Client: How does a nanobody grip an exposed β-sheet surface where small hydrophobic side chains lie among carboxylates that are costly to strip of water? That is the problem with this target, a Halarchaeum protein annotated as a Tat (twin-arginine translocation) pathway signal sequence.

The target is: MDRRTFLARGAGLAGLCGLAGCLGASADAAPVLVASSDVDFDDAGALVVEAVVSNVEPDPYAATVVFGPEIDGGTRERTADVTLDPNSTRVVRATYDDVRRADAPSVTPHVSLRDVRRVRGQ

The starting nanobody is: QLQLVESGGGLVQAGGSMRLSCAASGSIFYEKMGWHRQAPGKQRELVAAIGLDSTTYDDSVKGRFTISRDNTKNTVYLQMNSLKVEDTAVYYCARLGFASTSVKYWGQGTQVTVSS

Computed backbone of the complex, before any changes:
């Protein structure tokens, strides 16, 4: 977690787009981002895809994490809905029990976000 | 490919202290990192690991060793206090798997020798 970049976020643009539309109109920084993704095989030998997802805003956000790893040339999509506290980072994982280390699969990770939205406290 | 280079090893008297450093060629901010050691005639064993929010230690070093990192320098440290002769080993920095105990990348190793 690194807070040094928070000063660069587009806090000053709220007046241009109205309150209800500011997230979609502001292009200064994405409020939620995939900070890192990786693949591993757990001790049981199953493929695990990991995403580190960060909410860089002072408001809580919700998003859908889309895991779309390419496994031996085919994409196997899974999704997870998450909520992210203000200024927080969350680790999200998808386990593919039928994709085995012992089978030496070719895996290319791909993780993205969709349906990113501010969560109102009320 | 991530490269890991250890430094800070050498000769130290029992009861002394030493800090090992491991410089990484790229960002380690979100990575699980660890220190392993291999004593003469023994298998390489995990000594300490540091993840995003957690640290773990082998029972033989708890209370004496501290793993830490400086993400702005891409460096992992192992502070070793109250050193014992049985701590004599080659110490390896490692990037670990997030879901397993396996090592993805090994450093070159640095010798630590604790004299009585």
């Amino acid at each position: 977690m690194d807070r040094r970049t928070f000063l660069a976020r587009g806090a000053g643009l709220a007046g241009l787009c109205g309150l209800a539309g500011c997230l979609g109109a502001s292009a200064d920084a994405a409020p939620v981002l995939v900070a890192s993704s990786d693949v591993d095989f757990d001790d049981a030998g199953a493929l695990v895809v990991e995403a580190v997802v960060s909410n860089v805003e002072p408001d809580p956000y919700a998003a859908t994490v889309v895991f779309g790893p390419e496994i031996d040339g085919g994409t196997r999509e899974r999704t997870a809905d998450v909520t992210l506290d203000p200024n927080s980072t969350r680790v999200v994982r998808a386990t593919y029990d039928d994709v085995r280390r012992a089978d030496a699969p070719s895996v290319t990770p791909h993780v993205s976000l969709r349906d990113v939205r501010r969560v109102r406290g009320q | 490919q991530l490269q890991l280079v250890e430094s800070g090893g050498g000769l130290v008297q029992a009861g002394g202290s030493m800090r090992l450093s491991c410089a990484a060629s790229g960002s380690i901010f979100y990575e699980k990192m660890g220190w392993h050691r291999q004593a003469p005639g023994k298998q390489r064993e995990l000594v300490a690991a540091i993840g995003l929010d957690s640290t773990t230690y082998d029972d033989s070093v708890k209370g004496r060793f501290t793993i830490s990192r400086d993400n702005t320098k891409n460096t992992v440290y192992l502070q070793m206090n109250s050193l014992k002769v049985e701590d004599t080993a080659v110490y390896y920095c490692a990037r670990l798997g997030f879901a397993s105990t396996s090592v993805k990348y090994w450093g070159q190793g640095t010798q630590v020798t604790v004299s009585s």

Consultant: All the structures and binding outcomes here come from computation, and none from measurement. Numbering runs sequentially along each chain, without an antibody scheme. Each variant is built on the best design so far, the template.

Client: What about Tyr30 to Trp in the binder's CDR1, with Phe98 to Arg in CDR3?

Consultant: The pair is predicted to be strongly deleterious, leaving no reliable binding mode. In the template, Tyr30 rests on target Ala35, Ser36 and Val52, while Phe98 lies across target Asp38, Val39, Asp40, Val48, Glu50 and Arg93. Disturbing either patch could be responsible.

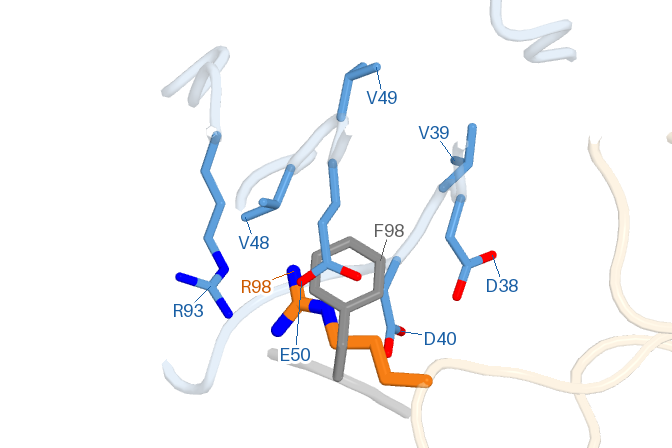
Phe98 to Arg, with the old side chain gray, the new one orange, and target residues including Asp40, Val48 and Arg93 blue. Dashes in these pictures mark polar contacts in a single prediction; only those that persist from model to model count as bonds in the text.

Client: And Ala99 to Asp with Lys104 to Arg, both in CDR3?

Consultant: That is a far poorer predicted binder, with no dependable placement. Ala99 sits against target Asp40, Asp42 and Val48, where another carboxylate would plausibly be repelled. Arginine might also disturb the hydrogen bond from Lys104 to the target's Val39 backbone.

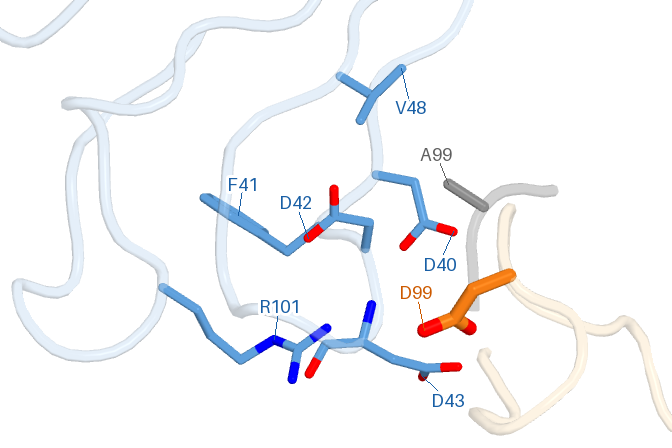
Ala99 to Asp, laid onto the template's pose near target Asp40, Asp42 and Val48.

Client: Phe98 to Asn with Thr101 to Arg, in the same loop?

Consultant: These are expected to hurt badly, and the pose becomes uncertain. Thr101 only grazes target Asp43, so losing the broad Phe98 ring is the likelier cause, though the pair doesn't isolate it.

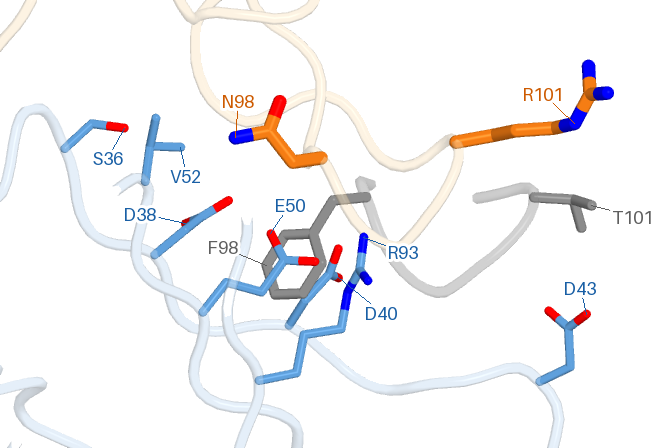
Phe98 to Asn and Thr101 to Arg, with target Asp38, Asp40, Asp43 and Glu50.

Client: What about Ala99 to Arg with Ser102 to Gly?

Consultant: Predicted binding is much poorer, with no convincing complex. Arginine complements the nearby acids in charge but may not fit where alanine does. Ser102 scarcely meets target Asp40, although glycine could loosen CDR3.

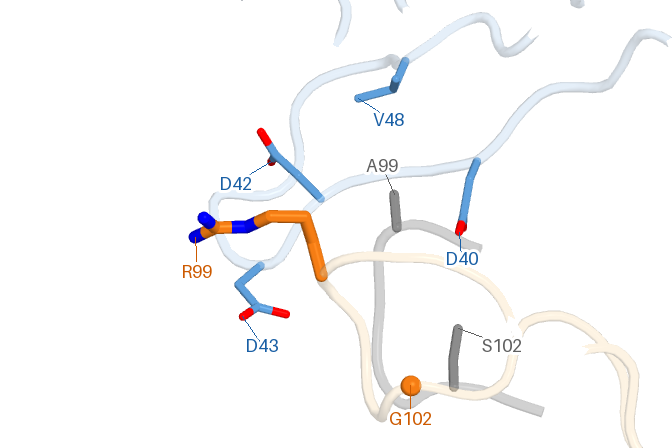
Ala99 to Arg and Ser102 to Gly, with target Asp40, Asp42 and Val48.

Client: And Phe98 to Asp alone?

Consultant: It is predicted to be severely deleterious by itself, and no trustworthy pose remains. Aspartate removes the ring covering target Val48 and brings negative charge toward target Asp38, Asp40 and Glu50. Both effects probably matter.

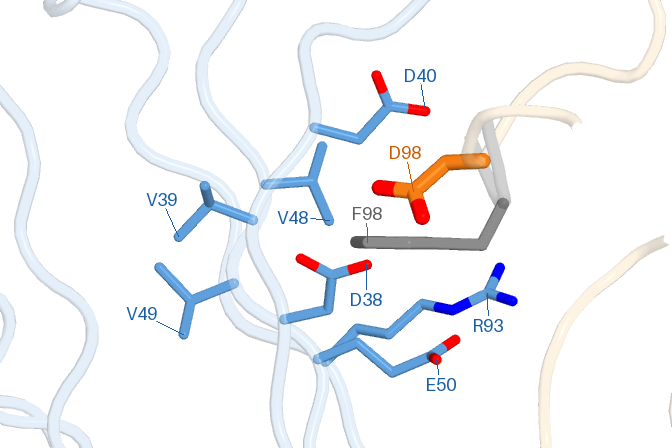
Phe98 to Asp, overlaid on the template's pose beside target Asp38, Asp40, Val48 and Glu50.

Client: What does Ser54 to Gly do in CDR2?

Consultant: It is predicted to be beneficial, and joins the template. Neither residue holds a steady target contact, but binder Leu52 now packs against target Val52 and Val91, and binder Asp53 forms a salt bridge with target Arg93. Glycine's backbone freedom may let these neighbours settle onto the sheet.

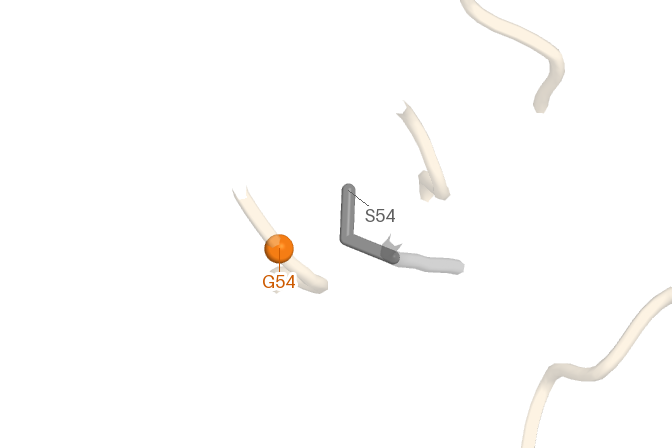
Ser54 to Gly, with no target residue close enough to draw.

Client: Asp53 to Trp with Phe98 to Tyr?

Consultant: This variant is a much poorer predicted binder and cannot be placed with confidence. Tryptophan cannot keep the salt bridge to target Arg93, and tyrosine adds a hydroxyl to a closely surrounded ring. Either could be costly.

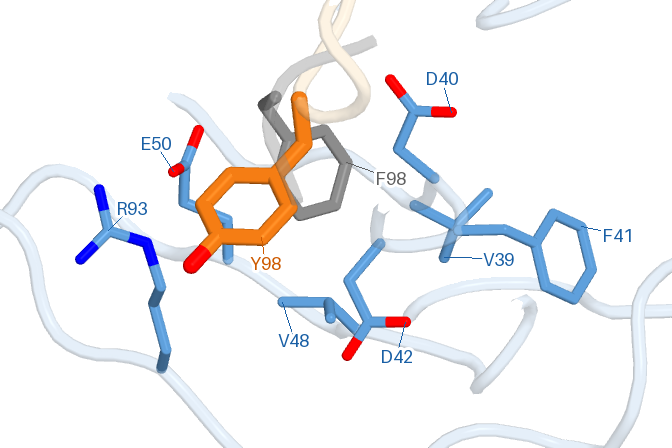
Phe98 to Tyr, with target Asp40, Val48, Glu50 and Arg93.

Client: How about Leu52 to Ile in CDR2 and Gly97 to Glu in CDR3?

Consultant: Together they are predicted to be neutral, so the template stays. Isoleucine keeps the contacts with target Val52 and Val91 and adds Thr89. Glu97 brings like charge near target Asp40, and binder Phe98 loses its backbone hydrogen bond to that residue. Gains and losses may cancel.

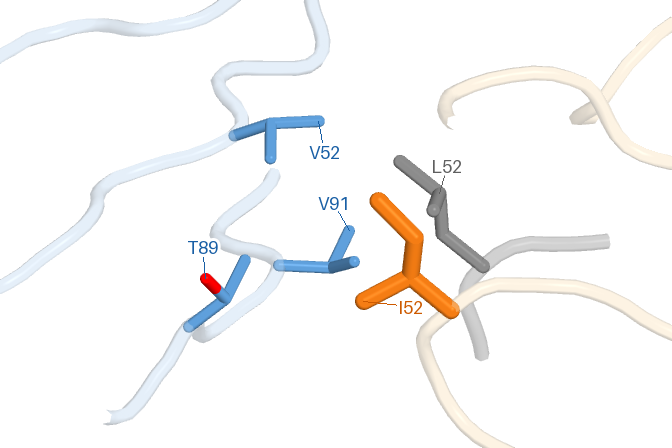
Leu52 to Ile beside target Val52, Thr89 and Val91.

Client: Thr101 to Pro?

Consultant: Little change is expected, and it isn't adopted. In this template Thr101 hydrogen-bonds to target Asp43, which proline only brushes. Binder Ser100 also loses its hydrogen bonds to target Asp40. Such bonds may be worth little when water can replace them.

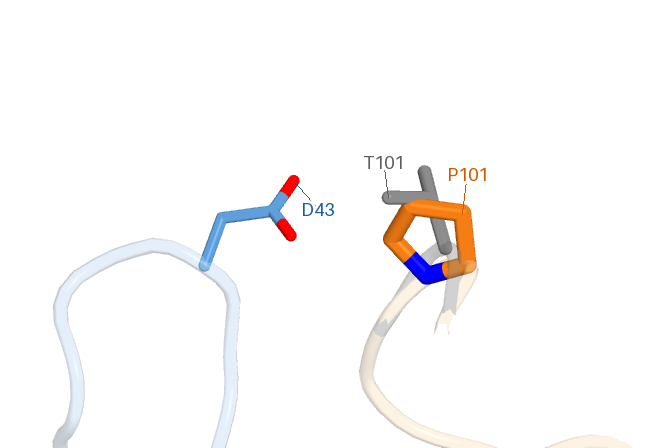
Thr101 to Pro beside target Asp43.

Client: What about Asp53 to Glu with Gly97 to Ala?

Consultant: The pair is expected to help, and both carry forward. The longer Glu53 keeps the salt bridge to target Arg93 and packs against Val91, despite approaching the target's like-charged Glu50. Ala97, like glycine, hardly touches target Asp40. Binder Lys104 gains a salt bridge to target Asp38, while binder Ser100 trades hydrogen bonds with target Asp40 for packing on Asp43. Neither substitution can take sole credit.

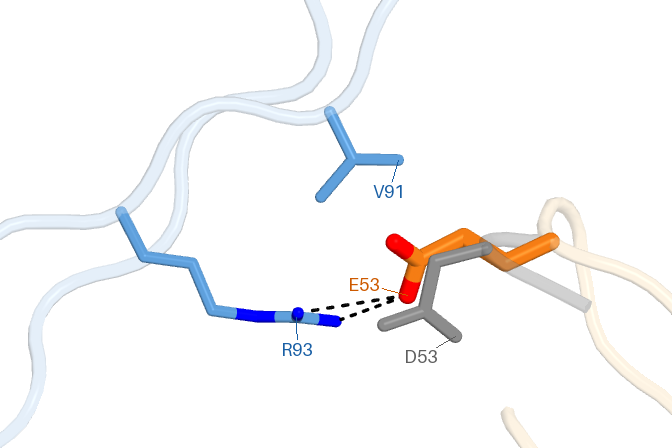
Asp53 to Glu beside target Val91 and Arg93.

Client: And Ala99 to Leu?

Consultant: That gives a poorer predicted binder. Leucine keeps alanine's contacts, but the pose shifts. Although CDR3 regains some hydrogen bonds, binder Leu52 and Glu53 come away from target Val91. Extra bulk in one loop seems to displace another.

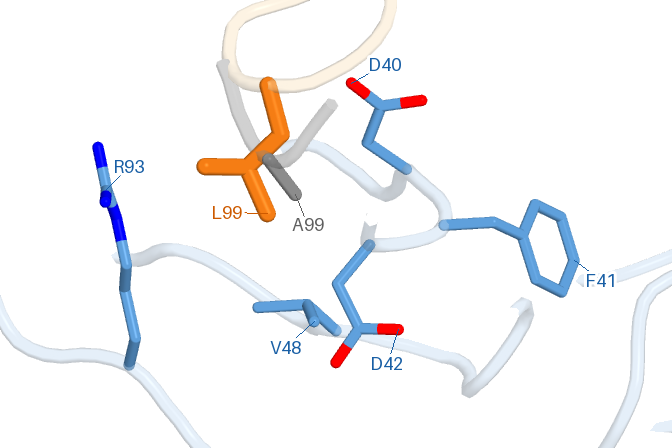
Ala99 to Leu among target Asp40, Asp42 and Val48.

Client: Phe29 to Leu in CDR1, with Ala97 to Gly?

Consultant: The prediction is neutral, leaving the template unchanged. Binder position 29 has no steady contact either way, and 97 stays marginal. Binder Ser100 swaps packing on target Asp43 for a hydrogen bond to Asp40, and binder Tyr105 gains one to target Asp2. This suggests that the Ala97 methyl is dispensable.

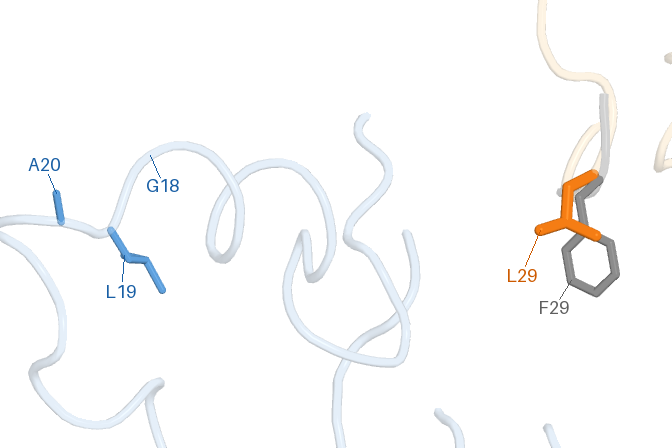
Phe29 to Leu, with target Gly18, Leu19 and Ala20.

Client: Phe29 to Tyr, with Gly51 to Ser in CDR2?

Consultant: This is a better predicted binder and becomes the template. Tyr29 just reaches target Thr89, while binder position 51 still has no steady partner. The contacts don't explain the gain.

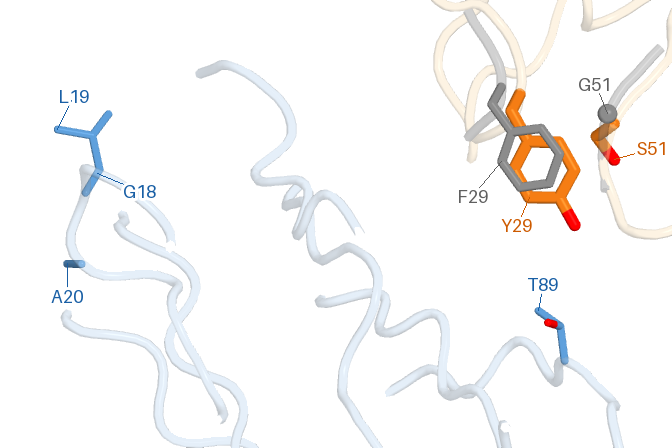
Phe29 to Tyr and Gly51 to Ser, with target Gly18, Leu19, Ala20 and Thr89.

Client: What about Glu53 to Leu with Phe98 to Tyr?

Consultant: They are expected to hurt greatly, with no reliable pose. Leucine could pack on target Val91 but cannot form a salt bridge with Arg93. Tyr98 again arrives together with loss of that bridge, so its own effect is unresolved.

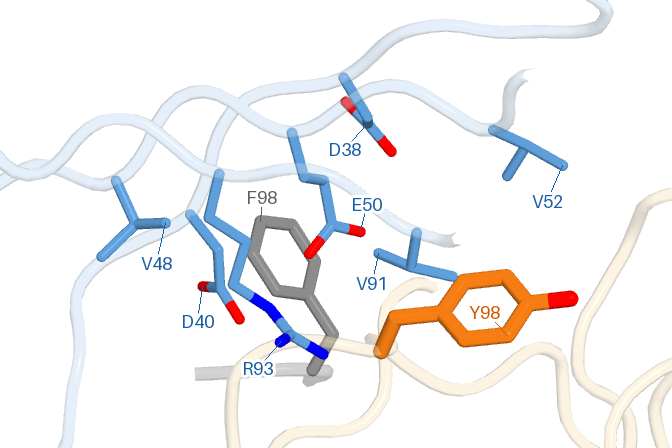
Phe98 to Tyr, with target Asp38, Val48, Glu50 and Arg93.

Client: Tyr30 to Lys in CDR1 and Ser100 to Gly in CDR3?

Consultant: The predicted effect is strongly deleterious. Tyr30 by now covers target Arg3, Thr5, Ala35, Ser36 and Val52, with a backbone hydrogen bond to Arg3; lysine retains only Ser36. Gly100 largely gives up serine's packing on target Asp42 and Asp43. The salt bridge from binder Glu31 to target Arg3 also goes, and a new one from binder Lys104 to target Asp40 apparently cannot compensate.

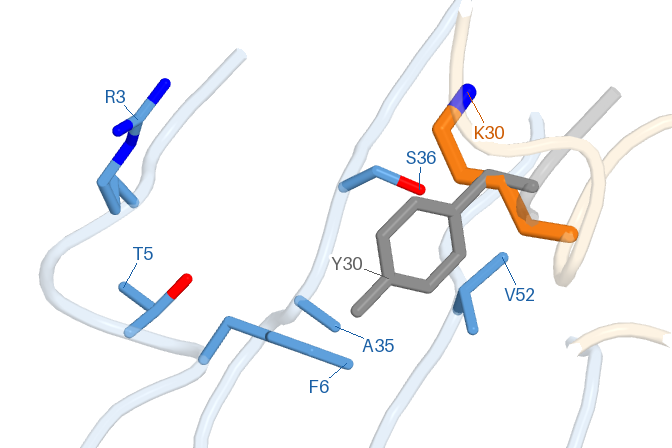
Tyr30 to Lys, with target Arg3, Thr5, Ala35, Ser36 and Val52.

Client: And Glu53 to Leu with Thr101 to Tyr?

Consultant: It is a far poorer predicted binder, with uncertain placement. The side chains that bond to target Arg93 and Asp43 are both replaced. Since proline is tolerated at binder position 101, I suspect the lost salt bridge, though tyrosine's bulk could also interfere.

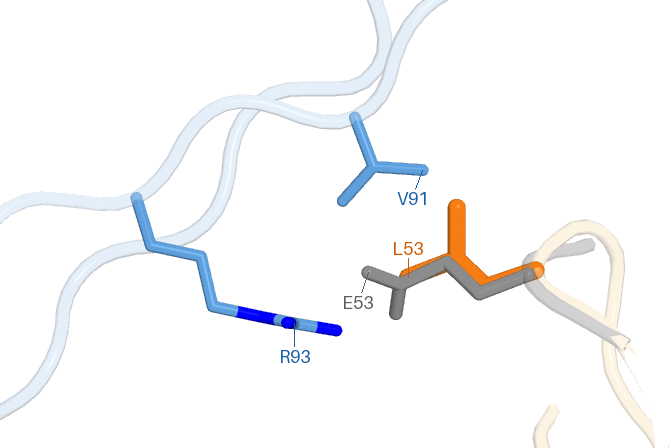
Glu53 to Leu, laid onto the template's pose beside target Val91 and Arg93.

Client: Glu31 to Ser in CDR1, with Ala99 to Arg?

Consultant: Those are expected to hurt severely, and no credible pose emerges. Serine forfeits the salt bridge to target Arg3, while arginine may again crowd alanine's place against target Asp40, Asp42 and Val48.

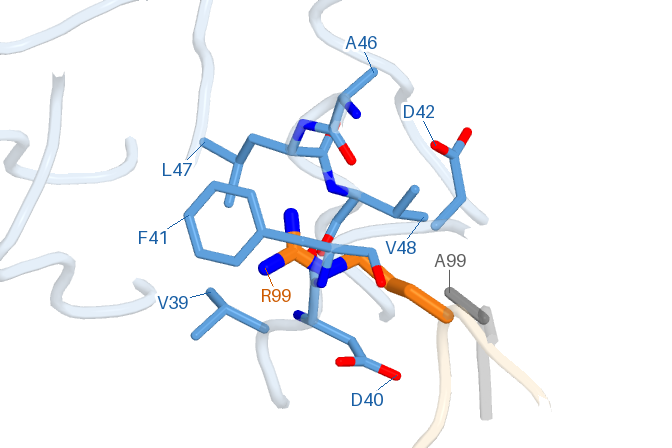
Ala99 to Arg, overlaid on the template's pose near target Asp40, Asp42 and Val48.

Client: How about Phe98 to Leu with Ser100 to Arg?

Consultant: Predicted binding falls sharply, leaving no well-defined complex. Leucine is hydrophobic but lacks the ring's flat face, and arginine is much larger than the serine lying on target Asp42 and Asp43. Their effects can't be separated.

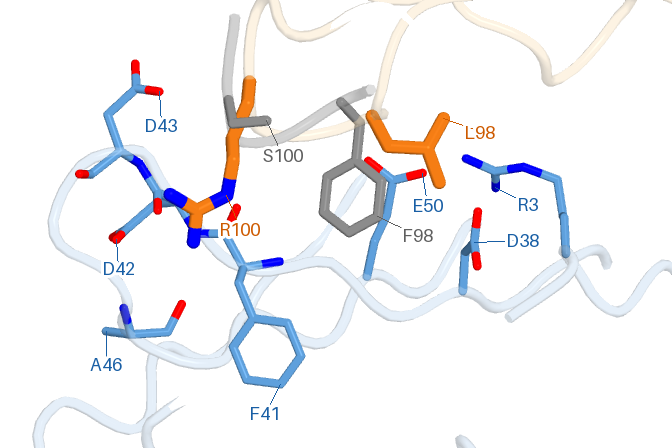
Phe98 to Leu and Ser100 to Arg, placed on the template's pose with target Asp38, Asp42, Asp43 and Glu50.

Client: Tyr30 to Glu with Ser100 to Asn?

Consultant: The combination is predicted to be deleterious. Glu30 keeps the backbone bond to target Arg3 and hydrogen-bonds to Ser36, but no longer packs on Arg3 or Thr5. Asn100 bonds to target Asp40 and the Phe41 backbone, yet binder Phe98 and Ala99 lose their backbone bonds to Asp40. The new polar contacts seem a poor exchange.

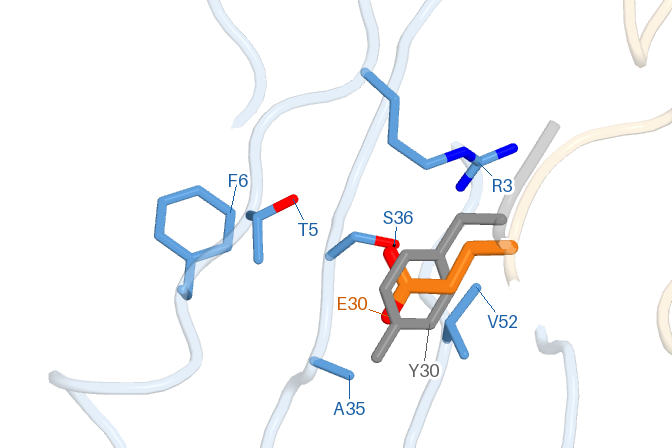
Tyr30 to Glu, with target Arg3, Thr5, Ala35, Ser36 and Val52.

Client: Which design is best overall?

Consultant: The template carrying Phe29 to Tyr, Gly51 to Ser, Asp53 to Glu, Ser54 to Gly and Gly97 to Ala. It is a far better predicted binder than the start, with moderate confidence in its modelled interface.

Its sequence is: QLQLVESGGGLVQAGGSMRLSCAASGSIYYEKMGWHRQAPGKQRELVAAISLEGTTYDDSVKGRFTISRDNTKNTVYLQMNSLKVEDTAVYYCARLAFASTSVKYWGQGTQVTVSS

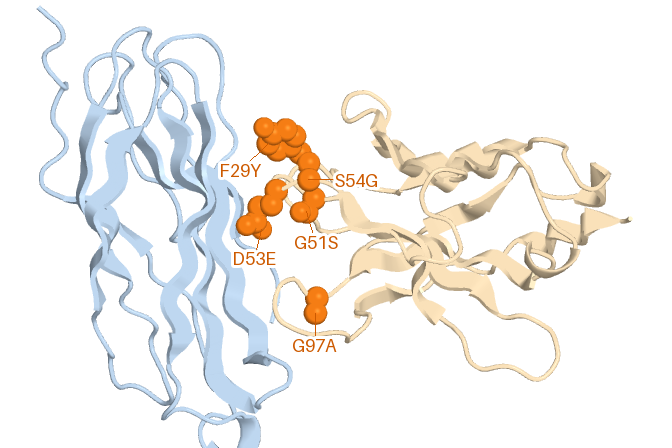
The whole final complex, with the target pale blue, the binder pale orange, and side chains that differ from the start as orange spheres.

Client: So what does this target want from a binder?

Consultant: The predictions favor a CDR3 that fits closely around target Asp40 and Val48, with phenylalanine at binder position 98, a small alanine at 99, and their backbone hydrogen bonds intact. In CDR1 they favor tyrosine at 30, spread over the patch around target Ala35 and Val52, and glutamate at 31 facing target Arg3. In CDR2 they favor an aliphatic side chain at 52, an acid at 53 facing target Arg93, and glycine at 54. Several of these preferences rest on paired substitutions and remain tentative.

Binder positions 29, 97 and 101 appear to allow some variation. The predictions argue against aspartate at 98, bulk at 99, and giving up aromatic packing for polar contacts. They also discourage adding positive charge simply because the site is acidic: binder Arg95 and Lys104 already pair with target Asp38, and every variant introducing arginine or lysine is a far poorer predicted binder.